The nanobody covered a largely helical surface of the DUF721 domain-containing protein from Anaplasma ovis, where exposed aromatic and aliphatic side chains lay between charged ones. Everything said here about structures and binding was computed rather than measured.

Target sequence: MYLLAKRRGCRNIRSVVESFVLQKCEAWRLSRTEIRIMLNWRDIVGVRIAELARPDRVVFSKDNSGTLHLRVANGGHAMFIQYAIPGIIEKISVYFGFKAISSVKIQQ

Starting nanobody: QVQLQESGGGLVAAGGSLRLSCAASGNISSIKVMGWYRQAPGKERELVASILDVGFPWYADSVKGRFTISRDNAKNTVYLAMASLKPEDTAVYYCAALVTGNFANAFDDPSGWDYWGQGTQVTVSS

Structure prediction before any mutation:
Amino acid sequence: MYLLAKRRGCRNIRSVVESFVLQKCEAWRLSRTEIRIMLNWRDIVGVRIAELARPDRVVFSKDNSGTLHLRVANGGHAMFIQYAIPGIIEKISVYFGFKAISSVKIQQ
Amino acid sequence: QVQLQESGGGLVAAGGSLRLSCAASGNISSIKVMGWYRQAPGKERELVASILDVGFPWYADSVKGRFTISRDNAKNTVYLAMASLKPEDTAVYYCAALVTGNFANAFDDPSGWDYWGQGTQVTVSS
Repeated sequence: MYLLAKRRGCRNIRSVVESFVLQKCEAWRLSRTEIRIMLNWRDIVGVRIAELARPDRVVFSKDNSGTLHLRVANGGHAMFIQYAIPGIIEKISVYFGFKAISSVKIQQ
Repeated sequence: QVQLQESGGGLVAAGGSLRLSCAASGNISSIKVMGWYRQAPGKERELVASILDVGFPWYADSVKGRFTISRDNAKNTVYLAMASLKPEDTAVYYCAALVTGNFANAFDDPSGWDYWGQGTQVTVSS
């Protein structure tokens, strides 16, 4: 790998390799974010919210903002979780130290 | 500012019924969630029922099927109808309201509620 030269071909090859590596590291970090939410759900949101809803998946957009999909048992639980969404996002942000999840979608 | 005032407590025989009331005053249109807590001697406060401003209720397992939470928007009052009362239900019952706070925190921890009433004693004799 030629990484210090200003030659057109070598710079392009290095840039492609660096982009690929960064892309893989970001994909891995996003996958770990989903897994950490799933494994630590009760600790993140508390026992009452964890009993009403469970995480199904996290979908990351092109800008790496995360949408958490929650599964709930019934419509009454869905309404309580709807009211809790801003707090759930905040609790996840506190857990990670940054805003890992920007939106929540509720599934039944 | 919101003020909450409970009423309807008292002494009742086991198997009996009571209806608690929580009258809200002040900026009541901003109340999103109401809850009933109870605190028995020597125990921590526990959430027994909650109701959203749109009317959906939640109940703790210990009171499910015996207690009913409801609200009367015209009177700005939330009720807790308690039936089949047991000595274990003996406690001071508190009304709580959430206006601007984080509901996930309030649902998880008593310190998350914005306003509290002063409490009403319920005593169930055997």

Residues are numbered sequentially along each chain, not by an antibody scheme. Each candidate was made from, and compared with, the best design so far, called the parent. Changed residues always belong to the nanobody, and their contact partners to the target.

## Candidate 1

Phe103Met replaced a CDR3 ring that lay against the target's Phe80, Tyr83 and Ala84. The change was predicted to be deleterious, and the starting design remained the parent. No reliable complex emerged, perhaps because a flexible chain could not reproduce the ring's fit against this aromatic patch.

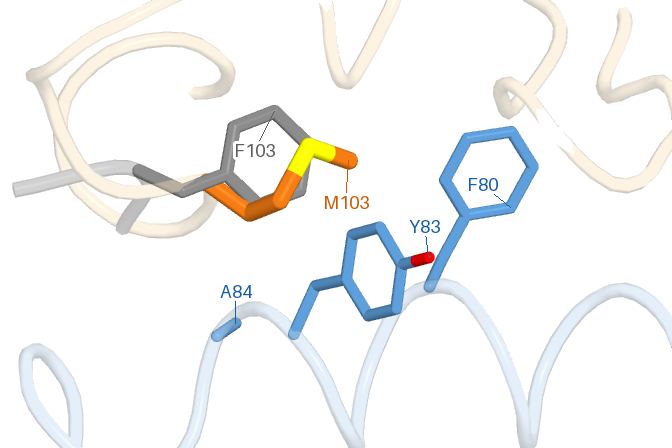
Phe103Met beside target Phe80, Tyr83 and Ala84, with the old side chain gray, the new one orange and target residues blue. Here and below, any dashes link polar atoms that lie close in one sampled model; some don't hold up in repeat predictions, and the text doesn't count them.

## Candidate 2

In CDR2, Ser50Gly removed a small side chain touching the target's Phe80. The prediction was deleterious, with no dependable binding position. Glycine may have left a gap or loosened the backbone at the base of the loop.

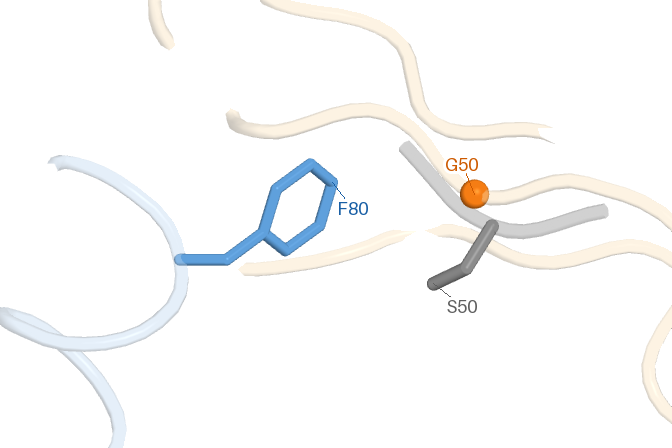
Ser50Gly with target Phe80.

## Candidate 3

Trp58Tyr altered a CDR2 residue spanning the target's Arg48, Leu52 and Phe80. This was predicted to be deleterious. The nanobody could not be placed with confidence, suggesting that a single ring covered too little of the surface that tryptophan had buried.

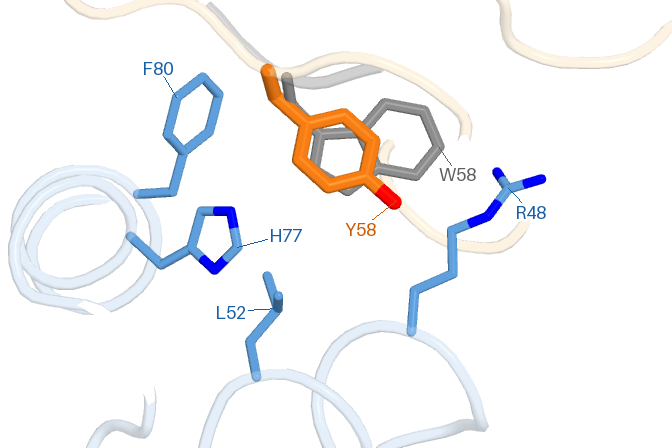
Trp58Tyr among target Arg48, Leu52, His77 and Phe80.

## Candidate 4

Trp58Glu put an acid in place of the same tryptophan, next to target Arg48, Leu52 and Phe80. A deleterious effect was predicted, and the binding geometry was uncertain. Glutamate could in principle pair with arginine, but probably made a poor cover for the nonpolar residues beside it.

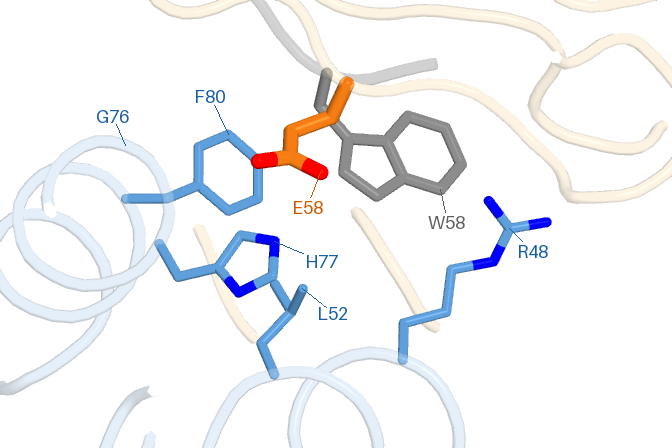
Trp58Glu near target Arg48, Leu52, Gly76, His77 and Phe80.

## Candidate 5

Asp53Glu lengthened a CDR2 side chain that rested against the target's Tyr83 and hydrogen-bonded to it. The change was predicted to be deleterious and gave no trustworthy complex. Since the charge was unchanged, the extra methylene may have carried the carboxylate out of position.

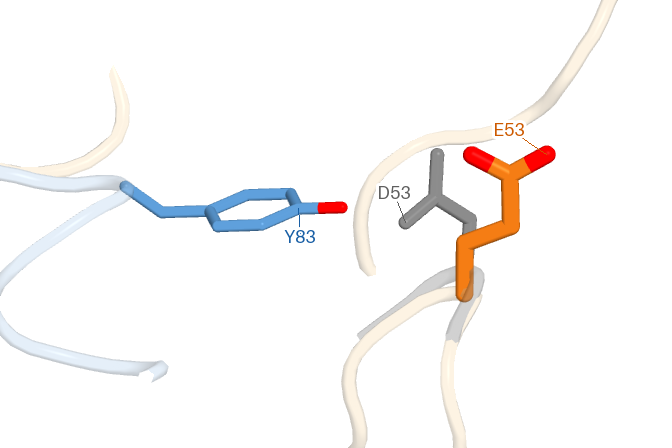
Asp53Glu with target Tyr83.

## Candidate 6

Asn102Val and Asn105Gly replaced CDR3 amides that hydrogen-bonded to the target's Glu90 and Lys91, respectively. Together they were predicted to be deleterious, leaving the docking unresolved. Neither new side chain could form such bonds, although the cost of each change could not be separated.

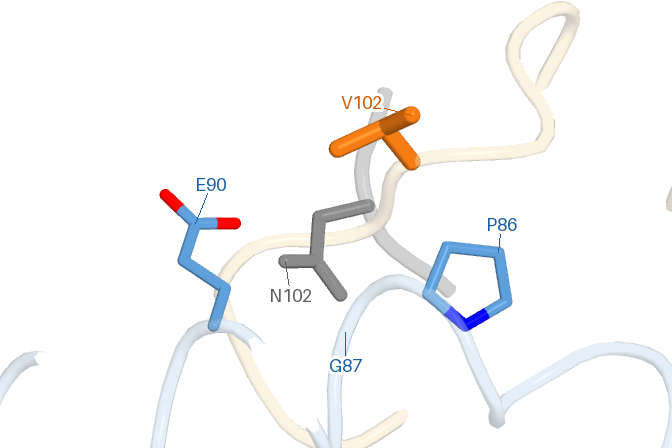
Asn102Val, overlaid on the parent's pose, near target Pro86, Gly87 and Glu90.

## Candidate 7

Asn102Asp turned the amide bonded to target Glu90 into a carboxylate. In this parent, the predicted effect was deleterious. No convincing complex formed, possibly because a hydrogen-bond donor had become a negative charge near another acid.

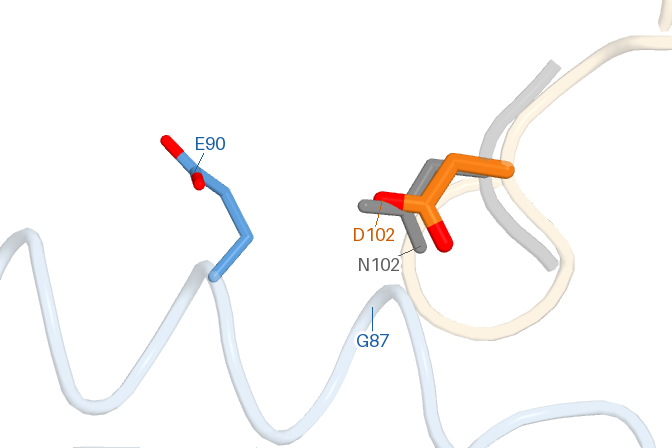
Asn102Asp near target Gly87 and Glu90.

## Candidate 8

Ser50Asp and Phe56Tyr were combined in CDR2, where the serine touched target Phe80 and the phenylalanine covered Gly76, Met79 and Phe80. The pair was predicted to be deleterious, and its placement was unreliable. Both added polarity against a nonpolar surface, so either could have been responsible.

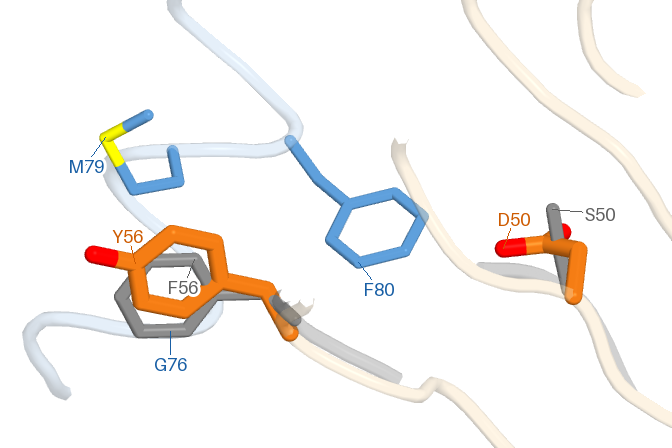
Ser50Asp and Phe56Tyr, overlaid on the parent's pose, with target Gly76, Met79 and Phe80.

## Candidate 9

Phe56Val exchanged the ring over target Gly76, Met79 and Phe80 for a short, branched side chain. This was predicted to be beneficial, and the candidate became the parent. Valine reached the same residues, so the contacts alone did not explain the gain. A compact hydrophobic group may have fitted more easily against the helix.

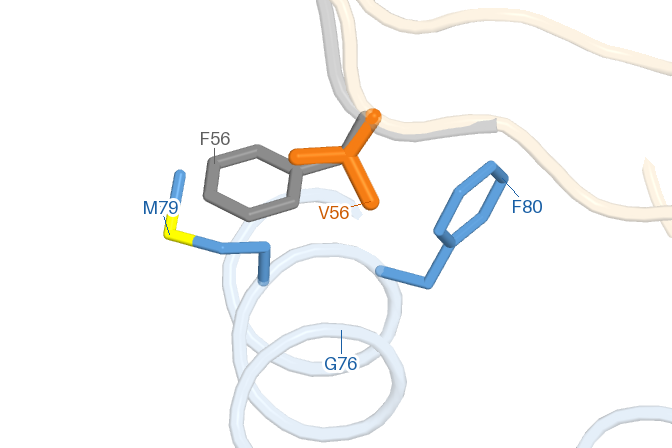
Phe56Val against target Gly76, Met79 and Phe80.

## Candidate 10

Asp108Asn neutralized a CDR3 residue that formed a salt bridge with the target's Lys91 in the parent. The prediction was beneficial, and the change was carried forward. Asn108 hydrogen-bonded to the backbone of target Val45 and Arg48 and lay against Gly46, while the nanobody's Phe107 gained contact with target Phe80. Unlike a carboxylate, an amide can donate hydrogen bonds as well as accept them, which probably helped anchor the loop to the target's main chain.

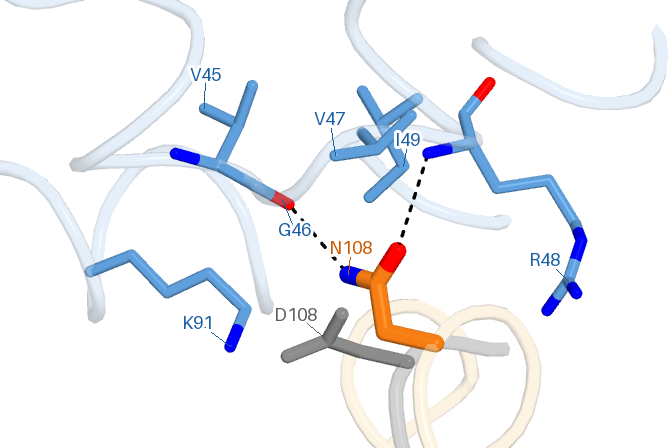
Asp108Asn with target residues Val45 to Ile49 and Lys91.

## Candidate 11

Phe107Ile replaced a CDR3 ring that contacted the target's Arg48, Leu52 and Phe80, at a position that also made a backbone hydrogen bond to Arg48. It was predicted to be strongly deleterious. Isoleucine touched only target Arg48 and Ile49, the hydrogen bond disappeared, and the nanobody's framework Leu47 lost contact with Arg48. The shorter, branched side chain apparently could not bridge the two helices.

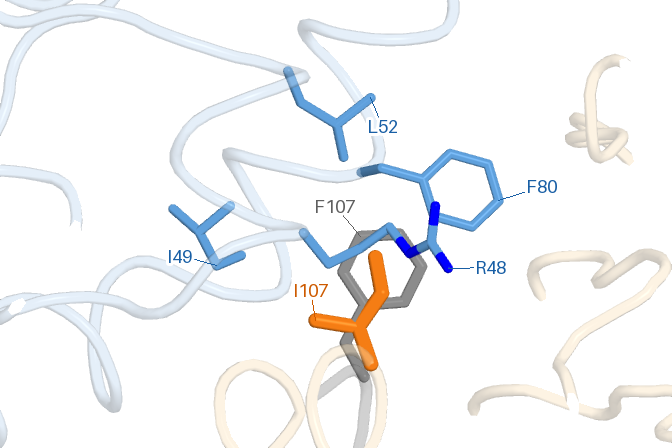
Phe107Ile among target Arg48, Ile49, Leu52 and Phe80.

## Candidate 12

Val33Ala trimmed a CDR1 residue touching target Tyr83, and Asn102Asp replaced the amide bonded to Glu90. The combination was predicted to be beneficial and became the parent. Ala33 made no stable target contact, while Asp102 hydrogen-bonded to the backbone of Gly87. The nanobody's Ala104 exchanged contact with target Lys91 for Ala84, and its Asn108 reached Ile49.

These shifts suggested that CDR3 had settled differently, perhaps sparing the aspartate a close approach to Glu90. Asn102Asp alone had been predicted to be deleterious in an earlier parent, so its effect may have depended on context, and neither change could be credited separately.

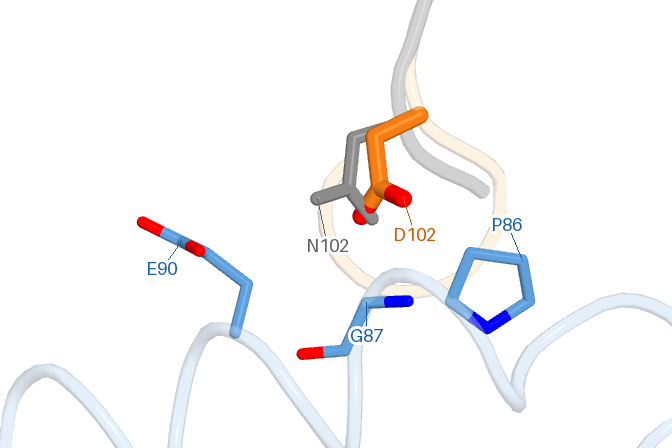
Asn102Asp near target Pro86, Gly87 and Glu90.

## Candidate 13

Phe103His placed an imidazole where phenylalanine met the target's Phe80, Tyr83 and Ala84. A strongly deleterious effect was predicted, with no credible complex. Although aromatic, histidine was probably too small and polar for this patch.

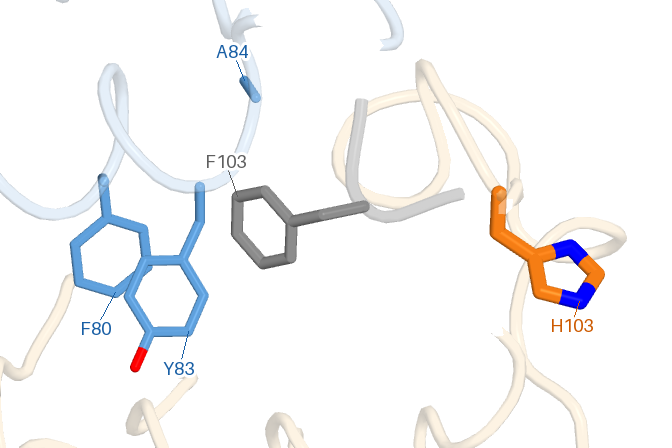
Phe103His, overlaid on the parent's pose, with target Phe80, Tyr83 and Ala84.

## Candidate 14

Asn108Leu replaced the amide that bonded to the backbone of target Val45 and Arg48 and touched Gly46 and Ile49. This was predicted to be strongly deleterious, and no binding position was well supported. Leucine is similar in size but cannot hydrogen-bond through its side chain, pointing to the amide as the useful feature.

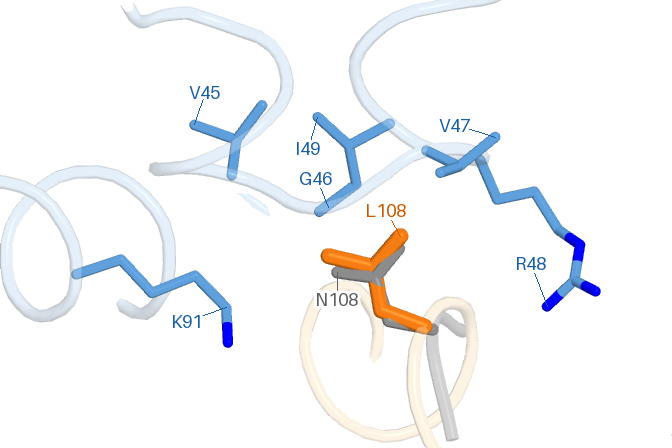
Asn108Leu, overlaid on the parent's pose, with target Val45 to Ile49 and Lys91.

## Candidate 15

Val54Leu enlarged a CDR2 residue touching target Met79, while Asn108Leu removed the amide bonded to the Val45 and Arg48 backbone. The prediction for the pair was strongly deleterious, without a reliable complex. Asn108Leu had done the same alone, so little could be learned about Val54Leu except that it offered no rescue.

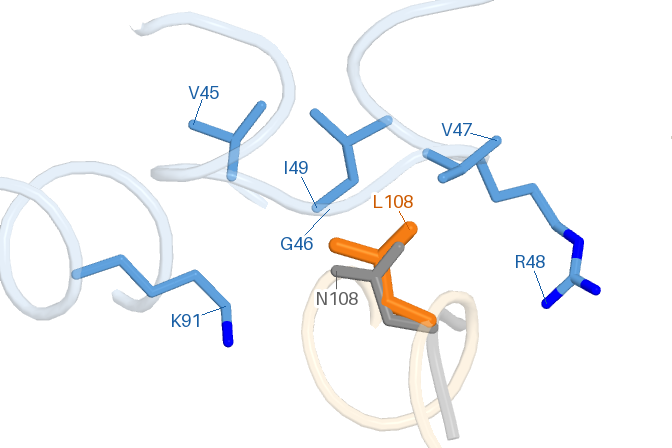
Asn108Leu, overlaid on the parent's pose, near target Val45 to Ile49 and Lys91.

## Candidate 16

Val56His altered the contact with target Gly76, Met79 and Phe80, and Phe107Met replaced the ring against Arg48, Leu52 and Phe80. Jointly they were predicted to be strongly deleterious, and the docking became uncertain. A polar ring at one site, a lost ring at the other, or both may have disturbed the packing around target Phe80.

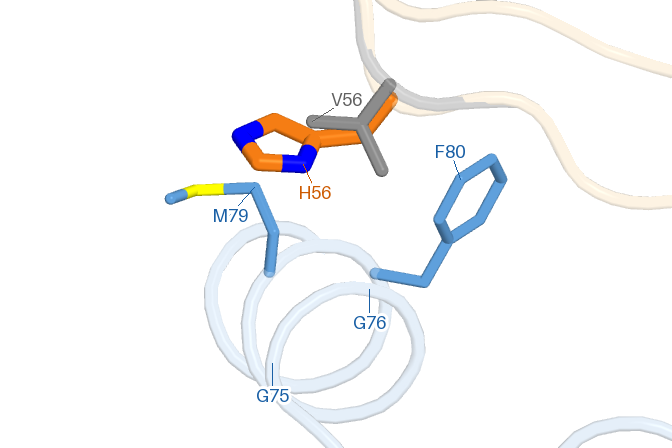
Val56His, overlaid on the parent's pose, with target Gly75, Gly76, Met79 and Phe80.

## Candidate 17

Asp53Pro and Asn105Arg replaced residues that hydrogen-bonded to the target's Tyr83 and Lys91, respectively. The predicted outcome was strongly deleterious. Pro53 still touched Tyr83 but no longer bonded to it, and Arg105 found no lasting partner. Both lost bonds may have mattered, as may repulsion between the arginine and target Lys91.

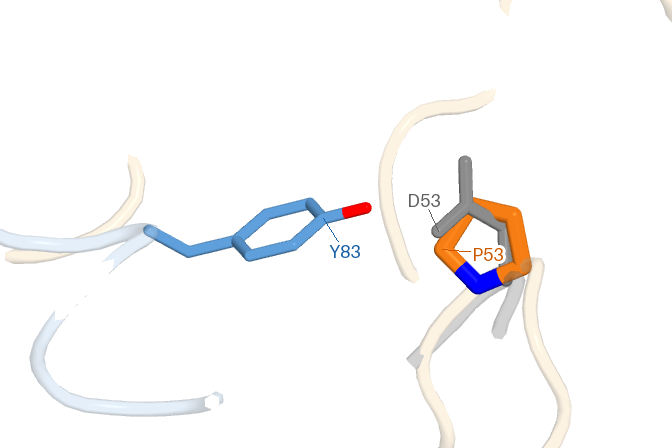
Asp53Pro with target Tyr83.

## Candidate 18

Phe103Tyr added a hydroxyl to the ring against target Phe80, Tyr83 and Ala84. The change was predicted to be strongly deleterious. Tyrosine kept those neighbours, but the nanobody's Ser50 and Phe107 both lost contact with Phe80. Accommodating the hydroxyl may have displaced the surrounding packing.

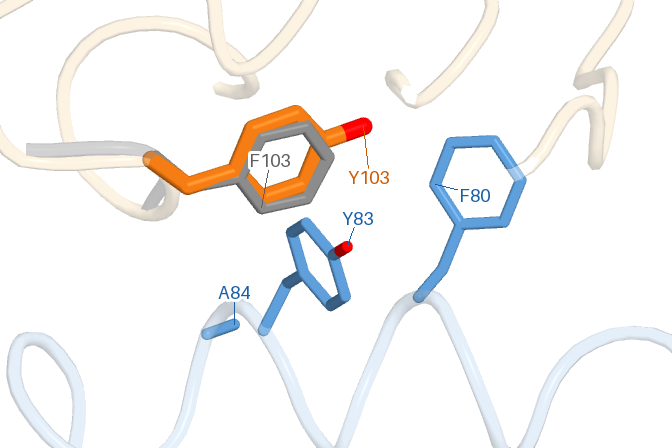
Phe103Tyr against target Phe80, Tyr83 and Ala84.

## Candidate 19

Leu52Ile changed the branching of a CDR2 residue lying on target Met79, Phe80 and Tyr83, and Phe103His replaced the ring on Phe80, Tyr83 and Ala84. This candidate was predicted to be strongly deleterious and could not be docked reliably. Phe103His alone sufficed for such a result, leaving the effect of Leu52Ile unknown.

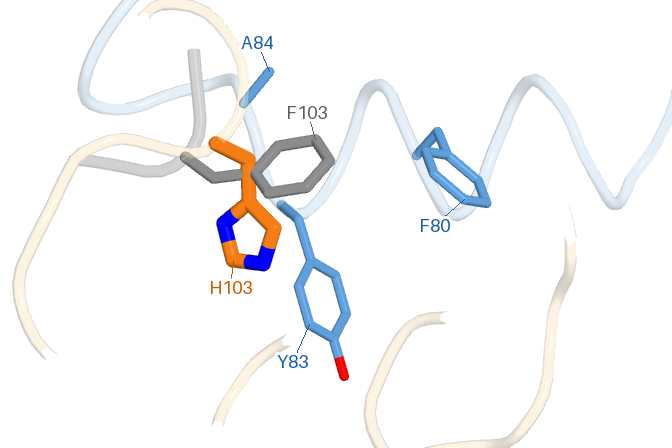
Phe103His, overlaid on the parent's pose, near target Phe80, Tyr83 and Ala84.

## The resulting design

Candidate 12 was the best overall, carrying Val33Ala, Phe56Val, Asn102Asp and Asp108Asn. It was predicted to be far better than the starting nanobody, with a confidently modelled interface.

Final nanobody: QVQLQESGGGLVAAGGSLRLSCAASGNISSIKAMGWYRQAPGKERELVASILDVGVPWYADSVKGRFTISRDNAKNTVYLAMASLKPEDTAVYYCAALVTGDFANAFNDPSGWDYWGQGTQVTVSS

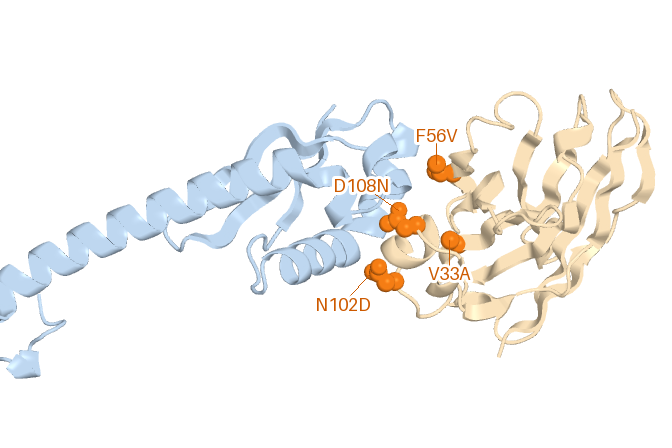
The final complex, with the target pale blue, the nanobody pale orange and the side chains that differ from the start as orange spheres.

## What the predictions favored

The predictions favored a close hydrophobic fit around the target's Phe80 and Tyr83. On the nanobody, this meant Phe103 against both rings, with Trp58 and Phe107 spanning target Arg48, Leu52 and Phe80. Every replacement tried at these positions was predicted to be deleterious, even by another aromatic residue. Over target Gly76 and Met79, a compact valine at nanobody position 56 was preferred to phenylalanine, alongside the nanobody's retained Ser50, Leu52 and Val54.

Around this core, the predictions favored short polar side chains on the nanobody: Asn108 bonded to the backbone of target Val45 and Arg48, Asp53 to Tyr83, and, on less direct evidence, Asn105 to Lys91. The nanobody's Asp102 was favored only in the company of Ala33, Val56 and Asn108. The changes to avoid were those that shrank or added polarity to the central aromatic residues, stripped Ser50 of its side chain, lengthened Asp53, or gave up the amide at position 108.